# A two-helix minibinder on a STAS/SEC14 domain: greasy strands behind a lysine rim

The target is a STAS/SEC14 domain-containing protein from Cytophagales. Its binding site mixes two kinds of surface. Strand residues F88, L90, I113 and Y115 form a hydrophobic floor, extended by A71 and T75 on one helix and by F103, A107 and I110 on another. Around it lie charged groups: K63 and K64 on one side, K104 and K106 on another, and D68 near the middle. A binder must bury grease without stranding charge. The starting minibinder does this with two helices: helix 1 faces the K63/K64 edge, while helix 2 crosses the floor.

The gains, losses and ties reported here, like the structures, are computed estimates; nothing was measured.

Target sequence: MILYQKPYLTIEHDESLSCLIQRWKGFATSDQFREGIKQSVLYFEEKKINKLISDTKDFAVVKKDDTDWVASHATPIMVKNGLKYMAFILPTNVFTQVSVNNFKSKADDILQIQYFDDYSKAIHWLSSL

Starting binder sequence: SKEEIEEMLEELDKEMDEVEKMYDKAMEAEDVDEDELVELQQMMIALFIMYFVLKIALIAESQ

Modelled complex:
Amino acid sequence: MILYQKPYLTIEHDESLSCLIQRWKGFATSDQFREGIKQSVLYFEEKKINKLISDTKDFAVVKKDDTDWVASHATPIMVKNGLKYMAFILPTNVFTQVSVNNFKSKADDILQIQYFDDYSKAIHWLSSL
Amino acid sequence: SKEEIEEMLEELDKEMDEVEKMYDKAMEAEDVDEDELVELQQMMIALFIMYFVLKIALIAESQ
Repeated sequence: MILYQKPYLTIEHDESLSCLIQRWKGFATSDQFREGIKQSVLYFEEKKINKLISDTKDFAVVKKDDTDWVASHATPIMVKNGLKYMAFILPTNVFTQVSVNNFKSKADDILQIQYFDDYSKAIHWLSSL
Repeated sequence: SKEEIEEMLEELDKEMDEVEKMYDKAMEAEDVDEDELVELQQMMIALFIMYFVLKIALIAESQ
């Protein structure tokens, strides 16, 4: 079910998977990016959702200040409201880079984060939980 | 550890600032080099992921 649709962002809810799906595309200003994230926070507050897909495979850029705001402000609210599993879908070379760096953290107990370069693989992982 | 995470975040913060400046400069160029722009965009997404994950880890270590 499509909950939010802009040229740069589609947000879908998959009820059977209890998953929110963000499909980022092209370019968004900082205001547009943060508005899309705020909508995602509202859906976590309103719905029974514990999984998030963030698909940035075709997205141009995320600025440092927006990244910090998402991590420090928006994400804690989503975790408080049930977020446990998060999949990033990335361009293949970015996926390879982040996988090699082995960014594993003891925080995985509160939010498990995995990386993919293929949407179907992300769905397969989330379906196994 | 919390201290190691904070050190990694400081290093990423500097690198992200530098890449953002390079991206802004590349976008302002009279003749935009699209291969350079794509490379910078991918670097920014990679840095976003690393920074995001470390910030979440720092929050977890603070409890």

## The V61 loop and the K63/K64 edge

The first variant carried I45->Y/A57->Y, both on helix 2. These mutations may render the binder less potent at binding the target than the starting design, by prediction, so they were not carried forward. I45 had packed on target V61; Y45 reached T56, L90, P91 and V94 as well, with a hydrogen bond to T56. Y57 gained packing on F103, S105 and A107, where A57 had made only glancing contact. The added contacts do not explain the loss.

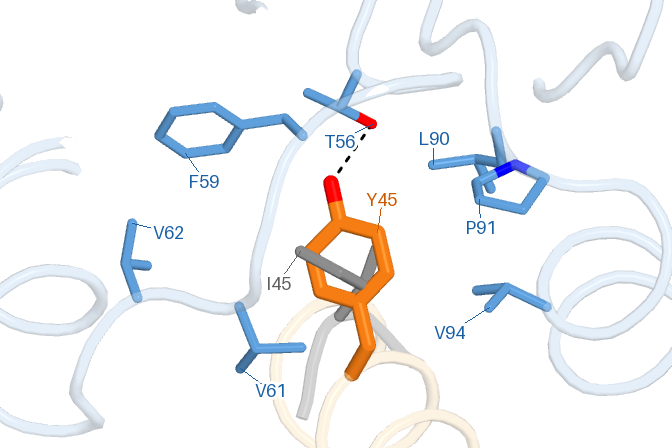
Close-up of I45->Y, with target residues T56, F59, V61, V62, L90, P91 and V94; the old side chain is gray, the new one orange and the target blue. The close-ups each come from a single predicted structure, whose polar contacts are dashed; some don't hold up in repeat predictions, and the text doesn't count them.

On helix 1, it was E20->K/D24->P that was evaluated next, and the resulting variant was predicted to be a looser binder of the target than the running best, still the starting design. E20 had packed on K63 and K64 and hydrogen-bonded to the backbone of K64, while D24 had formed a salt bridge with K63. Neither replacement kept a steady contact. A likely reason is charge: K20 brings a positive group to a lysine-rich edge, and P24 has no charge to offer.

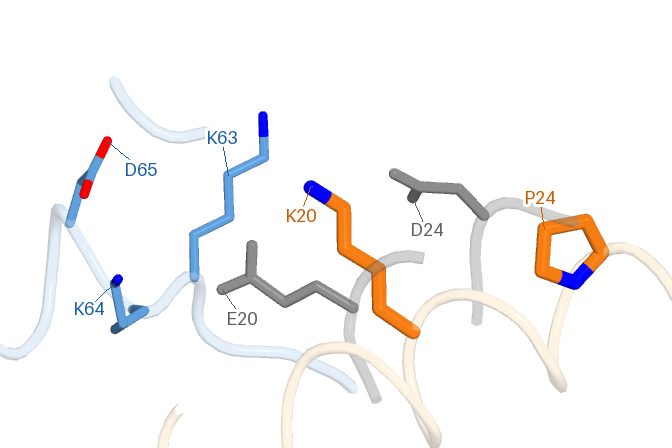
Close-up of E20->K/D24->P, with target residues K63, K64 and D65.

## The hydrophobic floor and the end of helix 2

After M50->L/F52->V, the predicted affinity for the target was lower, and the starting design remained the running best. F52 had been a central helix 2 anchor, packing on V70, A71, T75, M86, F88 and I113. V52 only grazed V70 and A71, and L50 lost the light contacts M50 had made around V98. The smaller valine probably leaves part of the floor unfilled, although the two mutations were not separated.

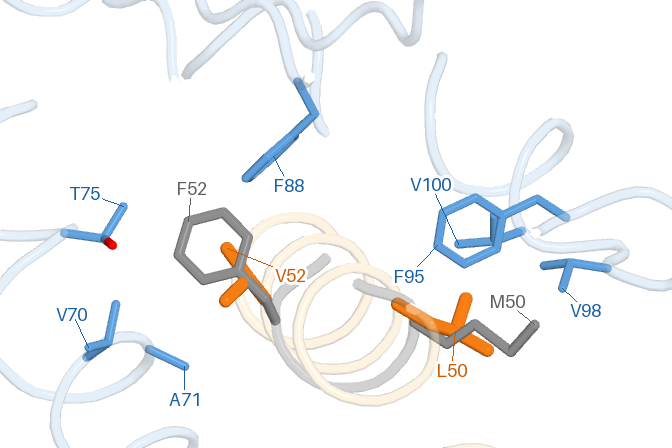
Close-up of M50->L/F52->V, with target residues V70, A71, T75, F88, F95, V98 and V100.

Put simply, I56->A/A60->G was predicted to make this binder stick to the target much less tightly, and the running best did not change. Near the end of helix 2, I56 had packed on T75 and A60 on A107 and I110. A56 merely brushed L111 and I113, and G60 kept only faint contact with A107 and I110. Both mutations remove hydrophobic volume from a greasy area, which is the probable cause of the large drop.

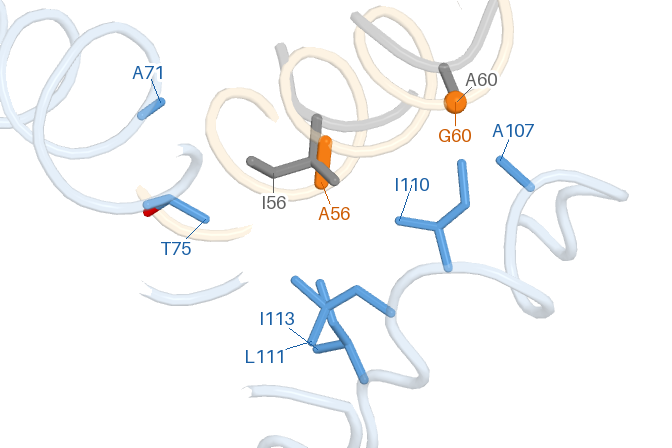
Close-up of I56->A/A60->G, with target residues A71, T75, A107, I110, L111 and I113.

## The N93 rim and the D68 patch

The model says D13->Q/Q42->W leaves the interface with the target about as strong as before; the variant was not adopted. On helix 1, Q13 still packed on K64 but lost the salt bridge D13 had made. On helix 2, Q42 had hydrogen-bonded to N93 and packed on V94; W42 gave up the hydrogen bond and packed on P91, N93 and V94. Broader aromatic packing may have offset the lost polar contacts.

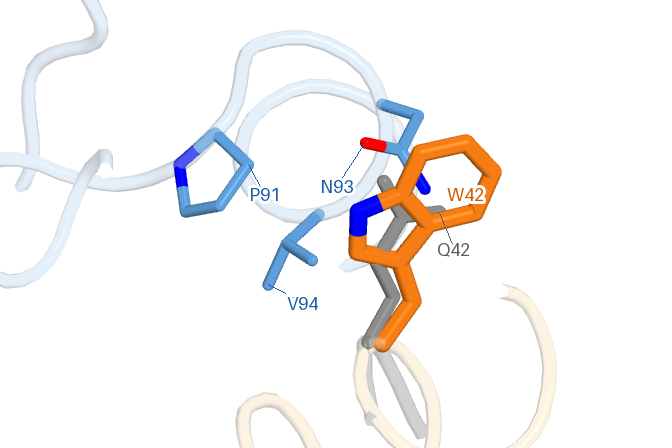
Close-up of Q42->W, with target residues P91, N93 and V94.

Predicted affinity after Y51->R/A57->W stood below that of the running best, which was kept. Y51, in the middle of helix 2, had packed on T67 and D68 and hydrogen-bonded to D68. R51 formed a salt bridge with D68 instead, but packed on K64, and W57 packed on F103. One plausible cost is the placement of arginine's positive charge beside K64, where D13 also lost its salt bridge.

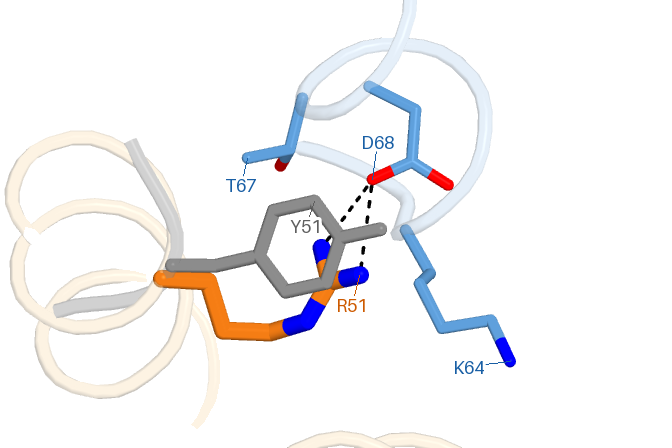
Close-up of Y51->R, with target residues K64, T67 and D68.

The next variant paired Q42->G with F52->M, both on helix 2. These mutations may render the binder less potent at binding the target, the model predicted, and the running best stood. G42 lost the hydrogen bond to N93 and nearly all contact with V94. M52 kept packing on A71 alone, out of the broad set F52 had covered. Methionine is flexible and lacks an aromatic ring, so it may be a poor stand-in for phenylalanine here, but the loss of Q42 could also contribute.

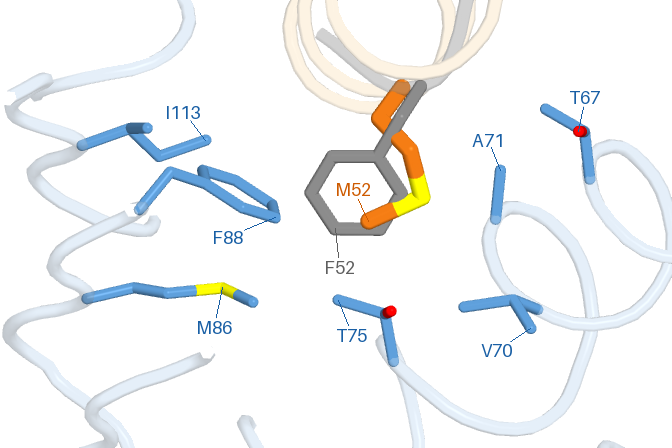
Close-up of F52->M, with target residues T67, V70, A71, T75, M86, F88 and I113.

## Y115, the V98/V100 loop and D68 again

It was I49->V/V53->T, on the strand-facing side of helix 2, that was evaluated here, and the resulting variant was predicted to be a tighter binder of the target than the running best. Both mutations were carried forward. V49 kept the packing on F88, L90 and Y115 but lost V98. V53 had packed only on I113; T53 packed on V100, K104 and I113 and hydrogen-bonded to Y115. Threonine is about valine's size but adds a polar group, which may suit this mixed spot.

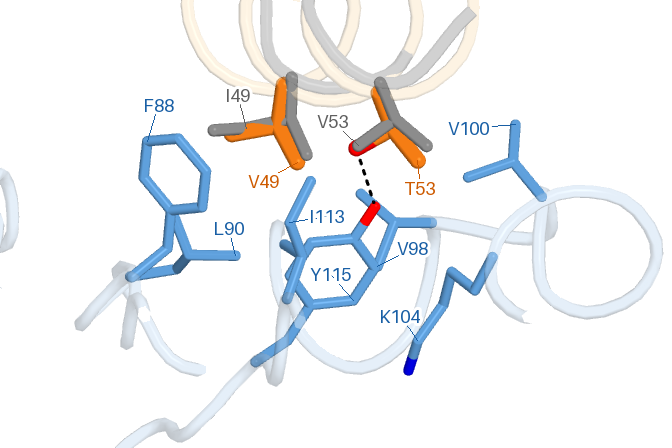
Close-up of I49->V/V53->T, with target residues F88, L90, V98, V100, K104, I113 and Y115.

After M50->H/T53->L, tested on that new running best, the predicted affinity for the target was much lower, and the mutations were dropped. M50 had packed on V98 and V100; H50 held no steady contact. L53 lost the hydrogen bond to Y115 and only skimmed I113 and Y115. Leucine cannot replace threonine's hydrogen bond, a likely part of the penalty, though the pair was tested together.

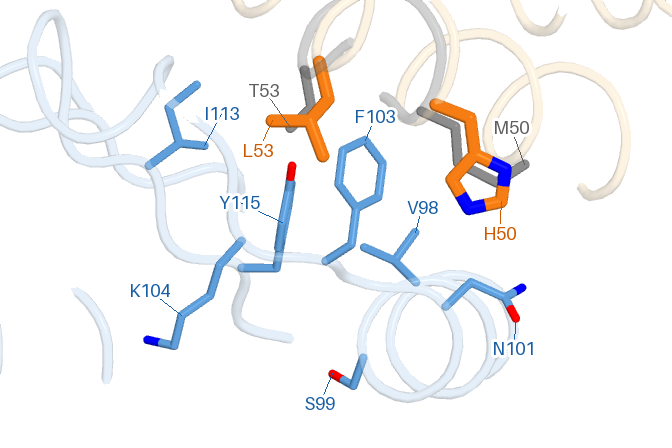
Close-up of M50->H/T53->L, with target residues V98, S99, N101, F103, K104, I113 and Y115.

Put simply, S1->T/K55->L was predicted to make this binder stick to the target far less tightly, so the running best stayed. Residue 1, at the binder's start, made only slight contact with K106 before and after. On helix 2, K55 had formed a salt bridge with D68 and packed on A71; L55 packed on both but could not pair with the acid's charge. That lost charge pairing is the likelier cause.

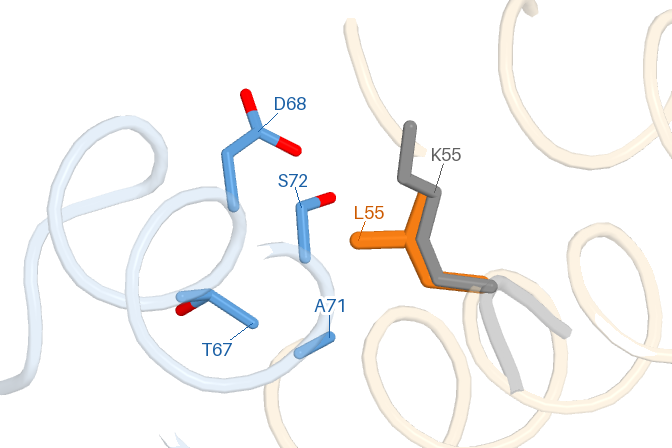
Close-up of K55->L, with target residues T67, D68, A71 and S72.

## Back to the lysines, F27 and the far helix

The model says E20->D/Q41->A strengthens the interface with the target, and both mutations joined the running best. D20, on helix 1, kept its predecessor's contacts: packing on K63 and a hydrogen bond to the backbone of K64. On helix 2, A41 lost Q41's packing on A60, while nearby L37 gained packing on F27. Aspartate preserves the negative charge facing the lysines, but the contacts do not show clearly where the gain came from.

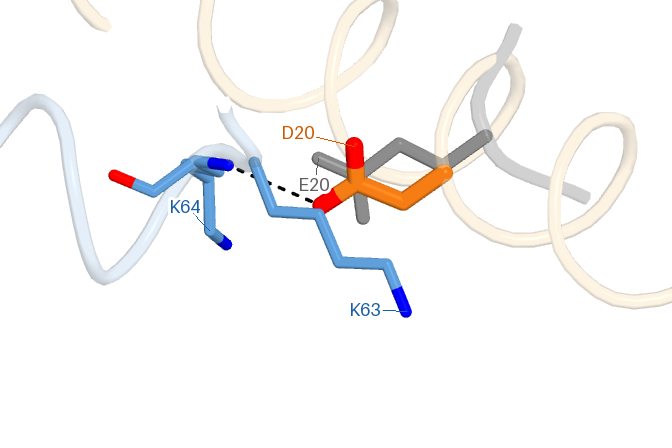
Close-up of E20->D, with target residues K63 and K64.

Predicted affinity after D24->E/M50->H stood about level with that of the running best, and neither mutation was carried forward. E24, on helix 1, kept the salt bridge with K63 and added packing on it. H50, on helix 2, made only marginal contact with V98 and S99 in place of M50's packing on V98 and V100. The retained negative charge at position 24 may help explain the tolerance.

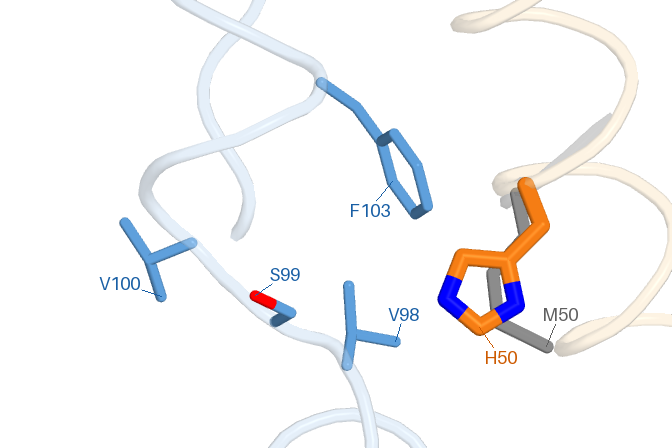
Close-up of M50->H, with target residues V98, S99, V100 and F103.

The next pair, D20->R/A57->G, may render the binder less potent at binding the target than the running best, by prediction, and was set aside. R20 still packed on K63 but put like charge near it and lost the hydrogen bond to the backbone of K64. G57 kept only passing contact with K106 and A107, much as A57 had. Repulsion between arginine and lysine is a reasonable explanation.

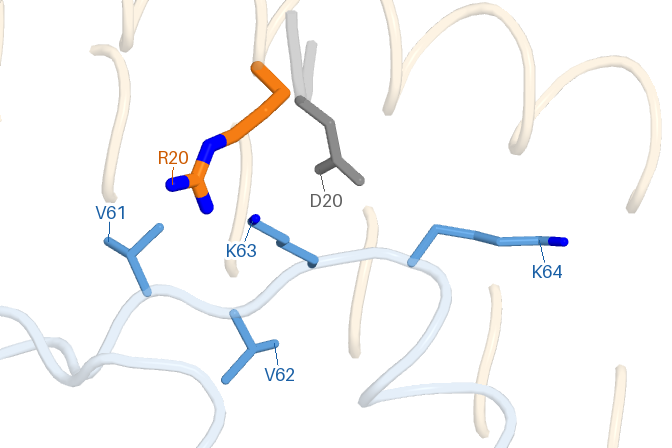
Close-up of D20->R, with target residues V61, V62, K63 and K64.

It was D20->V/L54->F that was evaluated next, and the resulting variant was predicted to be a much looser binder of the target than the running best, which was retained. V20 had no steady contact at the lysine edge. On helix 2, F54 still packed on F103 but lost V100. An uncharged side chain cannot answer the lysines as aspartate does, though L54->F may share the blame.

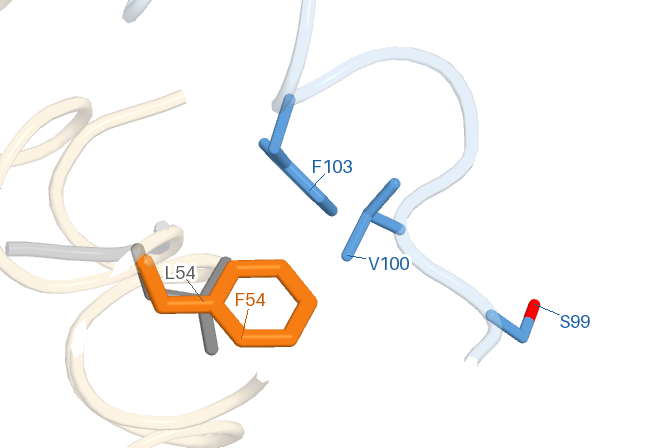
Close-up of L54->F, with target residues S99, V100 and F103.

## From Y115 to the T75 pocket and F59

After Y23->M/T53->D, the predicted affinity for the target was lower, leaving the running best in place. M23, on helix 1, packed on F27 and V61 just as Y23 had. D53 kept the hydrogen bond to Y115 but lost packing on V100, K104 and I113. A charged aspartate is probably ill-suited to the hydrophobic side of this spot.

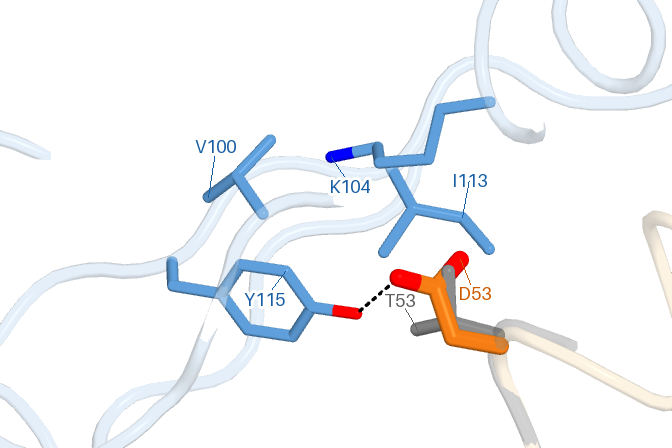
Close-up of T53->D, with target residues V100, K104, I113 and Y115.

Put simply, M16->H/I56->M was predicted to make this binder stick to the target more tightly, and the pair was carried forward. M16, on helix 1, had packed on K64 and T67; H16 packed on K63 and K64 and hydrogen-bonded to the backbone of V62 and K64. On helix 2, M56 kept T75 and I113, gained A71 and L111, and gave up A107 and I110. Histidine's polar ring may suit the exposed backbone, but the two contributions were not separated.

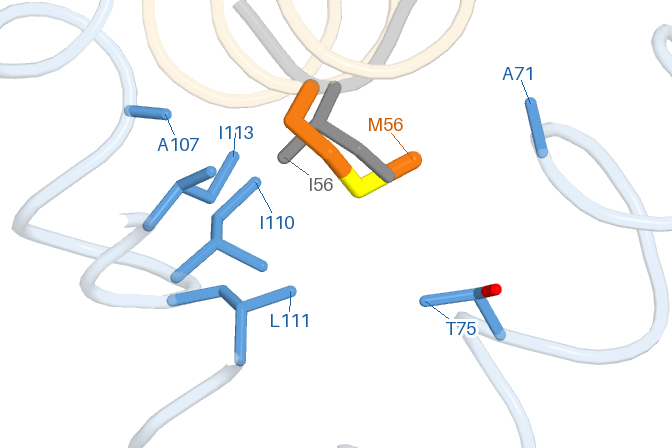
Close-up of I56->M, with target residues A71, T75, A107, I110, L111 and I113.

The model says D17->E/V38->R leaves the interface with the target about as strong as before, so the running best was unchanged. E17, on helix 1, packed on K64 as D17 had. R38, on helix 2, kept F59 but lost F27. The conserved negative charge at position 17 fits the neutral result.

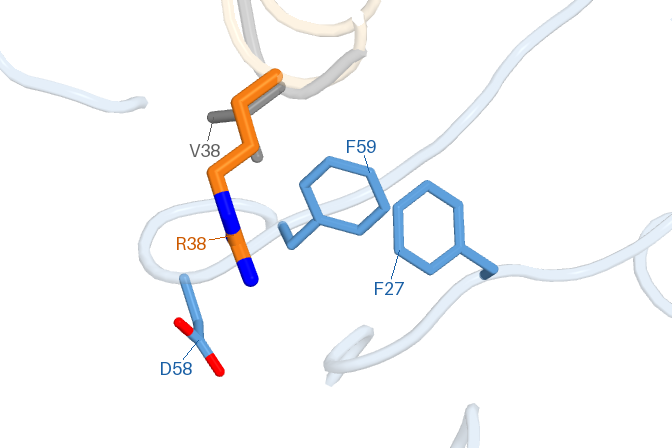
Close-up of V38->R, with target residues F27, D58 and F59.

The overall best is therefore the design carrying M16->H/E20->D/Q41->A/I49->V/V53->T/I56->M, predicted to bind far more tightly than the start.

Final binder sequence: SKEEIEEMLEELDKEHDEVDKMYDKAMEAEDVDEDELVELAQMMIALFVMYFTLKMALIAESQ

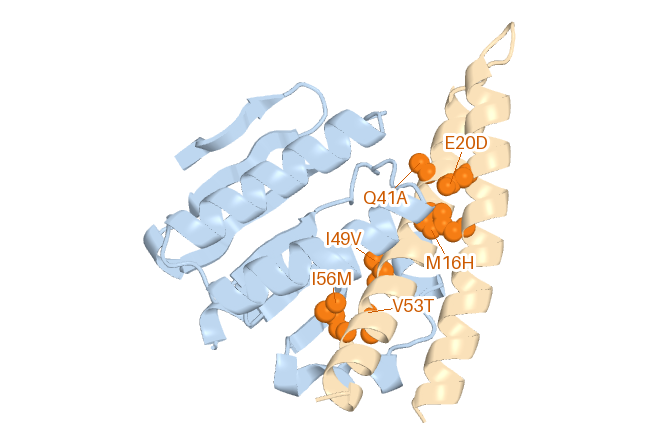
The whole final complex, with the target pale blue, the binder pale orange and the side chains that differ from the start shown as orange spheres.

## What this target wants from a binder

On helix 1, the predictions favor acidic side chains facing target K63 and K64. At position 20, glutamate and aspartate both served, while lysine, arginine and valine all appeared in weaker variants. Position 24 tolerated either acid. H16 fits beside them, reaching the backbone of V62 and K64.

On helix 2, they favor keeping F52 over the floor: valine and methionine there both accompanied losses. Position 56 wants hydrophobic length, with methionine in the best design and alanine in a much weaker one. Position 53 favors threonine, small and polar, over leucine or aspartate. K55 and Y51 are best kept for D68, and no replacement tried at A57, large or small, came with a gain.

The things to avoid are positive charge near K63 and K64, lost volume over the floor, and the assumption that more contacts mean a higher predicted affinity. Most mutations were tested in pairs, so these preferences are leads to test one at a time.